# Editing an antibody Fv against a Bacillus transcriptional regulator

The starting design was an antibody Fv set against two helical stretches and a loop of the anaerobic benzoate catabolism transcriptional regulator from Bacillus. All structures and binding outcomes were computed, not measured.

Target: MASKEFGLYIKILREEKGFHSQRALSSKIGVSNATIARIERGETSASYETLCKMADVFSIDYRDLVDKQDSFEEPKEMTLHEKLKMLNEGQLRKINQLLDELLKGK

Starting design: VH: EVQLLESGGGLVQPGGSLRLSCAASGFTVEYAYMSWVRQAPGKGLEWVSSISLGEDETYYADSVKGRFTISRDNSKNTLYLQMNSLRAEDTAVYYCAREQSLLITSRSDPPVWGQGTTVTVSS VL: QAVLTQPASLSASPGASASLTCTLRSGISVGVYRIYWYQQKPGSPPQYLLRYKSDSSKQQGSGVPSRFSGSKDASANAGILLISGLQSEDEADYYCMIRRNKRAVFGGGTKLTVL

Numbering runs sequentially along each chain. HC and LC mark the binder's heavy and light chains, and unmarked residues belong to the target.

In CDR-H3, HC L102 lay against L8, Y9 and F72, while HC D109 formed a salt bridge with K68. LC K53 paired with D70, and LC V32 and LC Y33 rested on P75.

## Candidate 1

The edits were I to V at HC position 104 and I to V at LC position 28. The isoleucines had grazed K68 and E77, respectively. Judged against the baseline, the best design so far, the pair conferred no appreciable change in predicted binding and was dropped. Both valines stayed peripheral, suggesting that the lost methyl groups had contributed little.

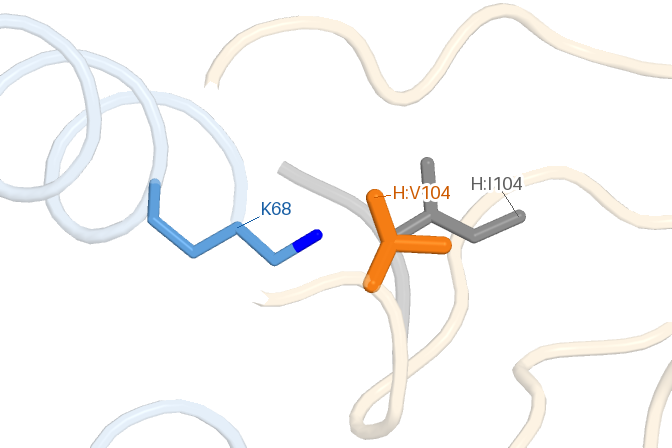
I to V at HC position 104 near K68, with the old side chain gray, the new orange and target residues blue. Dashes in these pictures mark polar contacts in a single prediction; a bond that most other predictions lack is treated as absent in the text.

## Candidate 2

The edit was Q to R at HC position 100, where glutamine had contacted S71 and F72 and hydrogen-bonded to the S71 backbone. Put simply, it made the binder stick more tightly in the prediction, and it was kept. Arginine preserved those contacts, while HC T105 newly engaged Y9 and E16, so the benefit may have come from CDR-H3 settling differently.

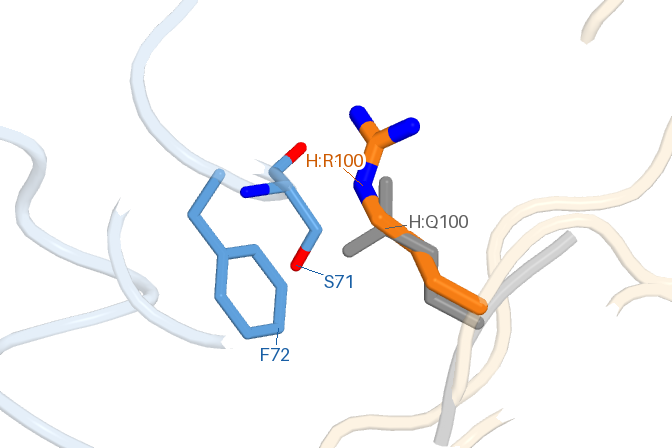
Q to R at HC position 100, with S71 and F72.

## Candidate 3

This candidate combined L to E at HC position 103 with Y to R at LC position 33. Leucine had brushed I12; tyrosine had touched P75 and hydrogen-bonded to E77. The variant was a stronger predicted binder and became the baseline. LC R33 retained P75 and formed a salt bridge with E77, while HC E103 made a backbone hydrogen bond to K68. Charge pairing plausibly helped, although neither edit was tested alone.

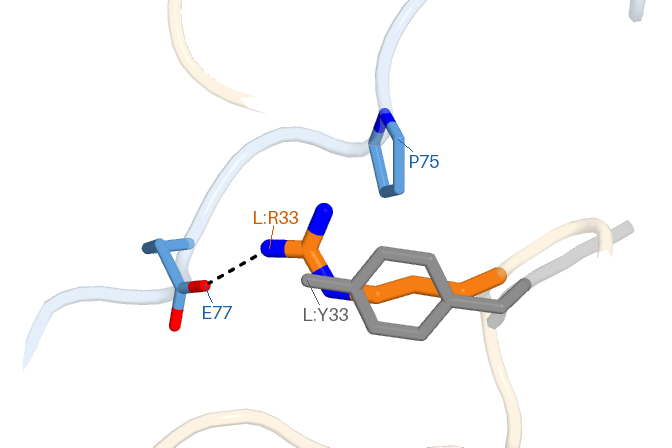
Y to R at LC position 33, with P75 and E77.

## Candidate 4

The edit was E to D at HC position 55, a CDR-H2 site without lasting target contact. Following it, the binder was expected to bind about as tightly, and the baseline stood. Aspartate also stayed clear, so shortening this acid probably mattered little.

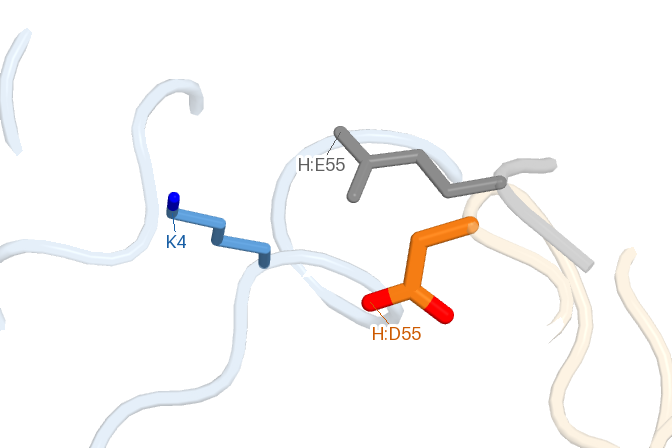
E to D at HC position 55, with K4.

## Candidate 5

The edit was P to R at HC position 111, where proline had made no persistent target contact. Against the baseline, it conferred greatly diminished predicted binding and was rejected. Arginine found no partner, and the HC D109 salt bridge to K68 disappeared. Proline's rigid ring may have supported the shape of CDR-H3.

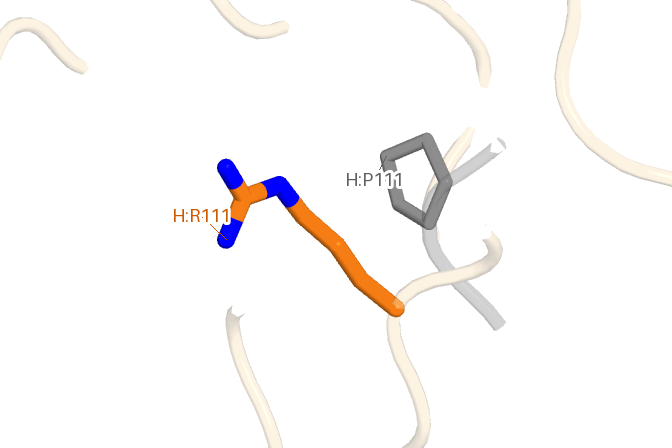
P to R at HC position 111.

## Candidate 6

The edits were S to Y at HC position 108 and D to T at HC position 109. Serine had hydrogen-bonded to D67 and the D64 backbone, and aspartate had paired with K68. In short, the modelled binder stuck far less tightly, and both edits were discarded. Tyrosine only skimmed D67, and neutral threonine could not maintain the salt bridge. Either loss could have contributed.

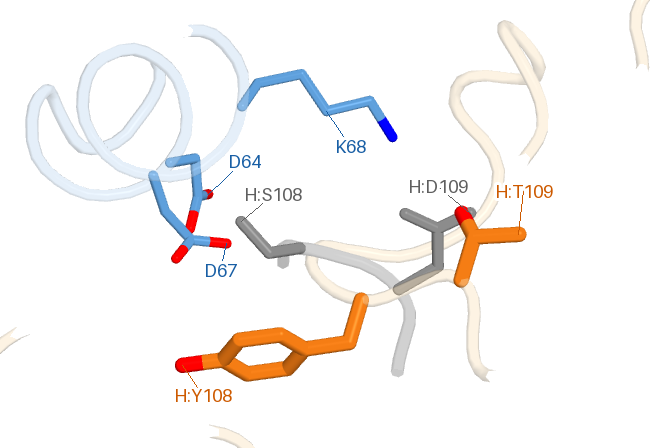
S to Y at HC position 108 and D to T at HC position 109, with D64, D67 and K68.

## Candidate 7

This candidate paired L to F at HC position 102 with R to F at LC position 34. Leucine had nestled against L8 and Y9; arginine had bonded to D67 and S71 and touched D70. The variant was a far weaker predicted binder than the baseline and was dropped. HC F102 contacted E5, Y9 and F72, leaving L8, while LC F34 lay against D70 and S71 without polar bonds. Poorer fit, lost charge pairing or both were likely responsible.

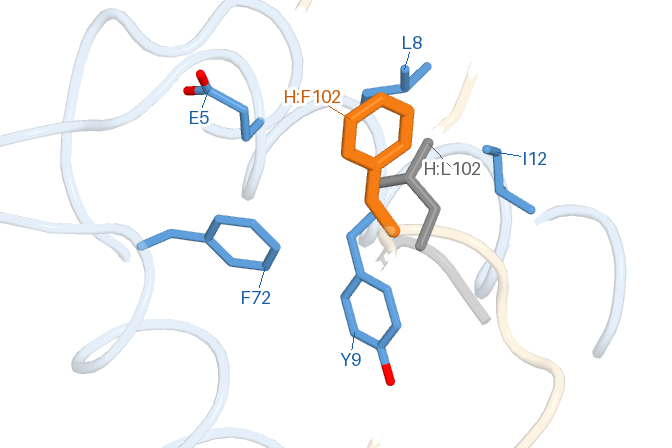
L to F at HC position 102, with E5, L8, Y9, I12 and F72.

## Candidate 8

The edits were Y to R at HC position 31 and N to R at LC position 101. Tyrosine had lacked a steady partner, and asparagine had made a backbone hydrogen bond to E74. Following these edits, the binder was expected to bind more tightly, and both were kept. HC R31 merely brushed I12, and LC R101 preserved the backbone bond. These contacts did not explain the gain, though added positive charge may have suited the acidic site.

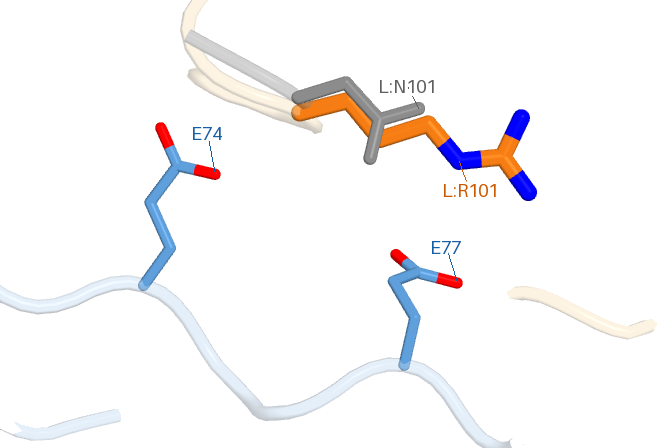
N to R at LC position 101, with E74 and E77.

## Candidate 9

The edits were I to P at HC position 104 and S to E at HC position 108. Isoleucine by now lay against Y9, I12 and L13, and serine hydrogen-bonded to D67. Judged against the baseline, the pair diminished predicted binding and was rejected. Proline contacted I12, L13 and E16, while glutamate only grazed D67. Proline may have constrained the loop, or D67 may have repelled the new acid.

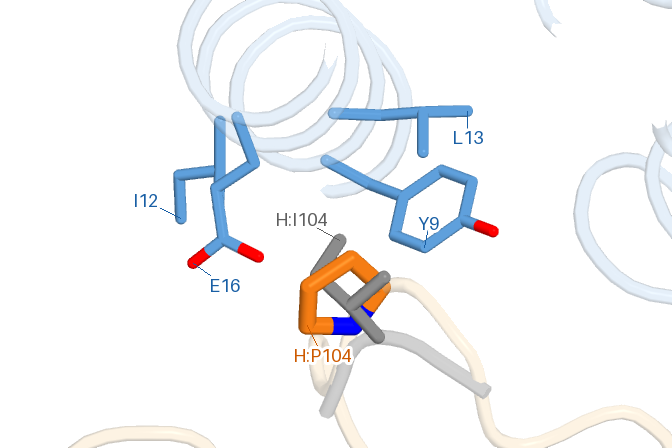
I to P at HC position 104, with Y9, I12, L13 and E16.

## Candidate 10

The same residues, with the same contacts, were edited again: I to V at HC position 104 and S to G at HC position 108. Put simply, the modelled binder stuck much as before, and the baseline stood. Valine contacted L13 and E16, and glycine had no stable partner. The Y9 contact and D67 bond thus seemed dispensable, although a backbone bond from HC E103 to K68 may have compensated.

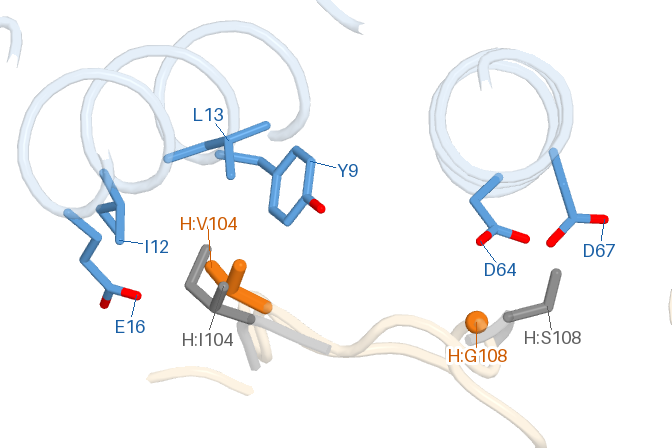
I to V at HC position 104 and S to G at HC position 108, with Y9, I12, L13, E16, D64 and D67.

## Candidate 11

The edit was R to K at LC position 51, a framework site salt-bridged to D67. The variant was a weaker predicted binder than the baseline and was set aside. Lysine kept the bridge, but LC R34 lost hydrogen bonds to S71 and the D67 backbone. Arginine's broad guanidinium group may have helped organize these neighbors.

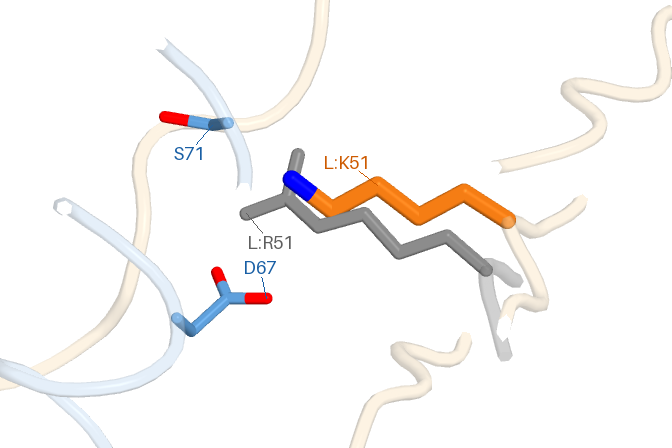
R to K at LC position 51, with D67 and S71.

## Candidate 12

The edits were Y to E at HC position 33 and E to G at HC position 103. Tyrosine had lightly touched E5, and glutamate had grazed Y9 and K68. Following these edits, the binder was expected to bind less tightly, so neither was kept. HC E33 found no partner, glycine kept the faint contacts, and salt bridges from HC R100 to E5 and LC R99 to E74 vanished. An acid near E5 or a looser loop could have been responsible.

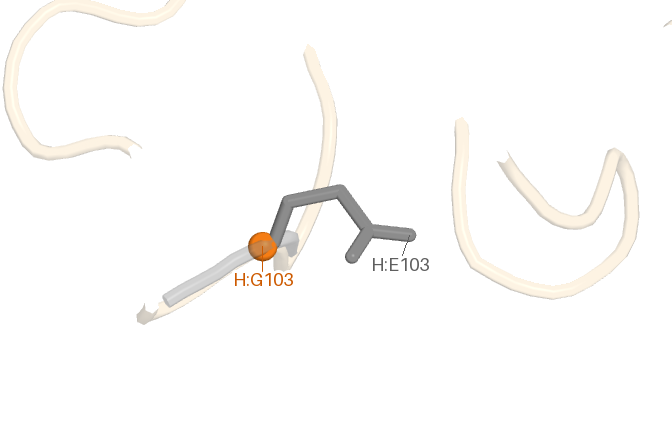
E to G at HC position 103.

## Candidate 13

The edit was S to P at HC position 106, where serine had skimmed D64. Against the baseline, it conferred essentially no change in predicted binding and was not adopted. Proline skimmed D64 too, suggesting a peripheral site that tolerated rigidity.

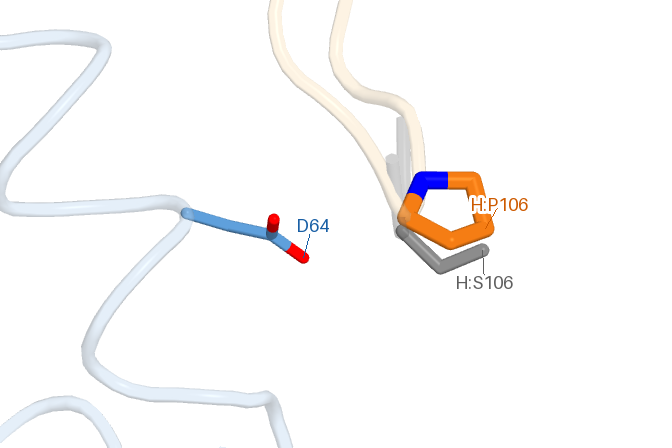
S to P at HC position 106, with D64.

## Candidate 14

This candidate combined S to T at HC position 106 with R to Y at LC position 101. Serine had brushed D64, and arginine had made a backbone bond to E74. In short, the modelled binder stuck less tightly, and the baseline stood. Threonine lost touch with D64, while tyrosine kept the bond and contacted E77. Removing positive charge near these glutamates was a plausible cause, though not an isolated one.

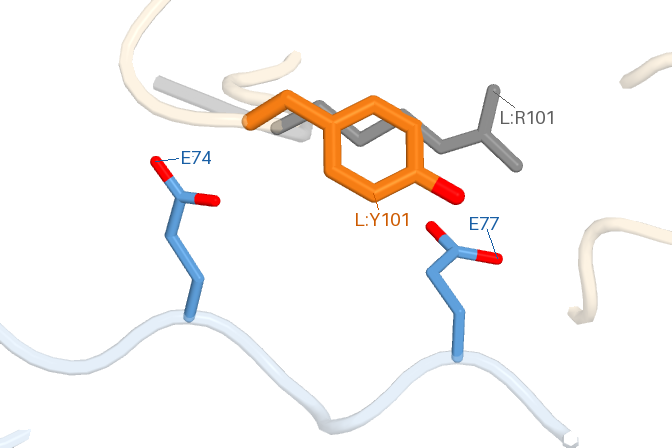
R to Y at LC position 101, with E74 and E77.

## Candidate 15

The edits were S to R at HC position 52 and E to L at HC position 103. Serine had grazed E5, as glutamate had Y9 and K68. The variant was a weaker predicted binder than the baseline and was dropped. Leucine made a backbone bond to K68, and HC R52 formed a salt bridge with E5 as HC R100 lost its own. The arginines may have competed, although the restored leucine could also have mattered.

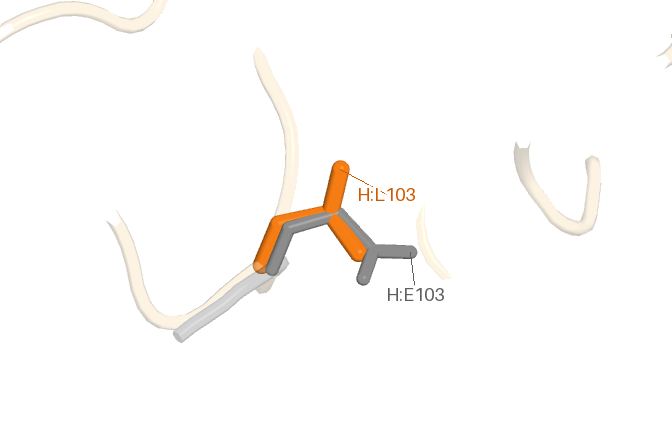
E to L at HC position 103.

## Candidate 16

The edits were L to Y at HC position 102 and I to M at HC position 104. Together, the old residues had covered L8, Y9, I12 and L13. Following these edits, the binder was expected to bind far less tightly, and both were rejected. Tyrosine lay only against F72 and methionine only against L13, suggesting a poor fit to the hydrophobic helix face.

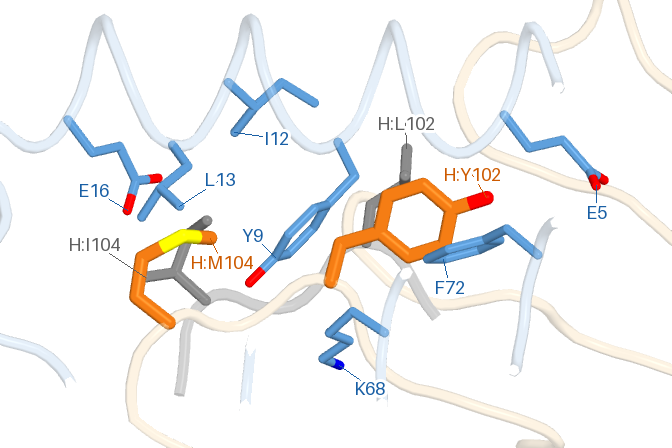
L to Y at HC position 102 and I to M at HC position 104, with target residues including Y9, I12, L13 and F72.

## What the predictions favored

Candidate 8 was the best design, carrying HC R31, HC R100, HC E103, LC R33 and LC R101. Its predicted binding was far better than the starting design's, and its interface was modelled with moderate confidence.

Final design: VH: EVQLLESGGGLVQPGGSLRLSCAASGFTVERAYMSWVRQAPGKGLEWVSSISLGEDETYYADSVKGRFTISRDNSKNTLYLQMNSLRAEDTAVYYCARERSLEITSRSDPPVWGQGTTVTVSS VL: QAVLTQPASLSASPGASASLTCTLRSGISVGVRRIYWYQQKPGSPPQYLLRYKSDSSKQQGSGVPSRFSGSKDASANAGILLISGLQSEDEADYYCMIRRRKRAVFGGGTKLTVL

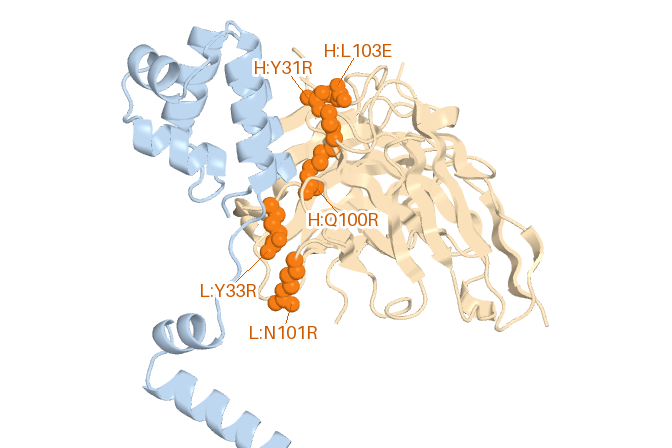
The final complex, with the target pale blue, the binder pale orange and side chains differing from the start as orange spheres.

The predictions favored branched aliphatic residues at HC positions 102 and 104, against the target's hydrophobic helix face. Around them, they favored complementary charge: HC R100 at E5, HC D109 at K68, LC R34 and LC R51 at D67, LC K53 at D70, and arginines at LC positions 33 and 99 to 101 around E74 and E77.

Positive charge was not sufficient, however, and the predictions argued against arginine in place of HC P111 or lysine in place of LC R51. With less certainty, because the edits came in pairs, they also argued against aromatics at HC position 102, a competing arginine near E5, and removing the charge of HC D109 or LC R34.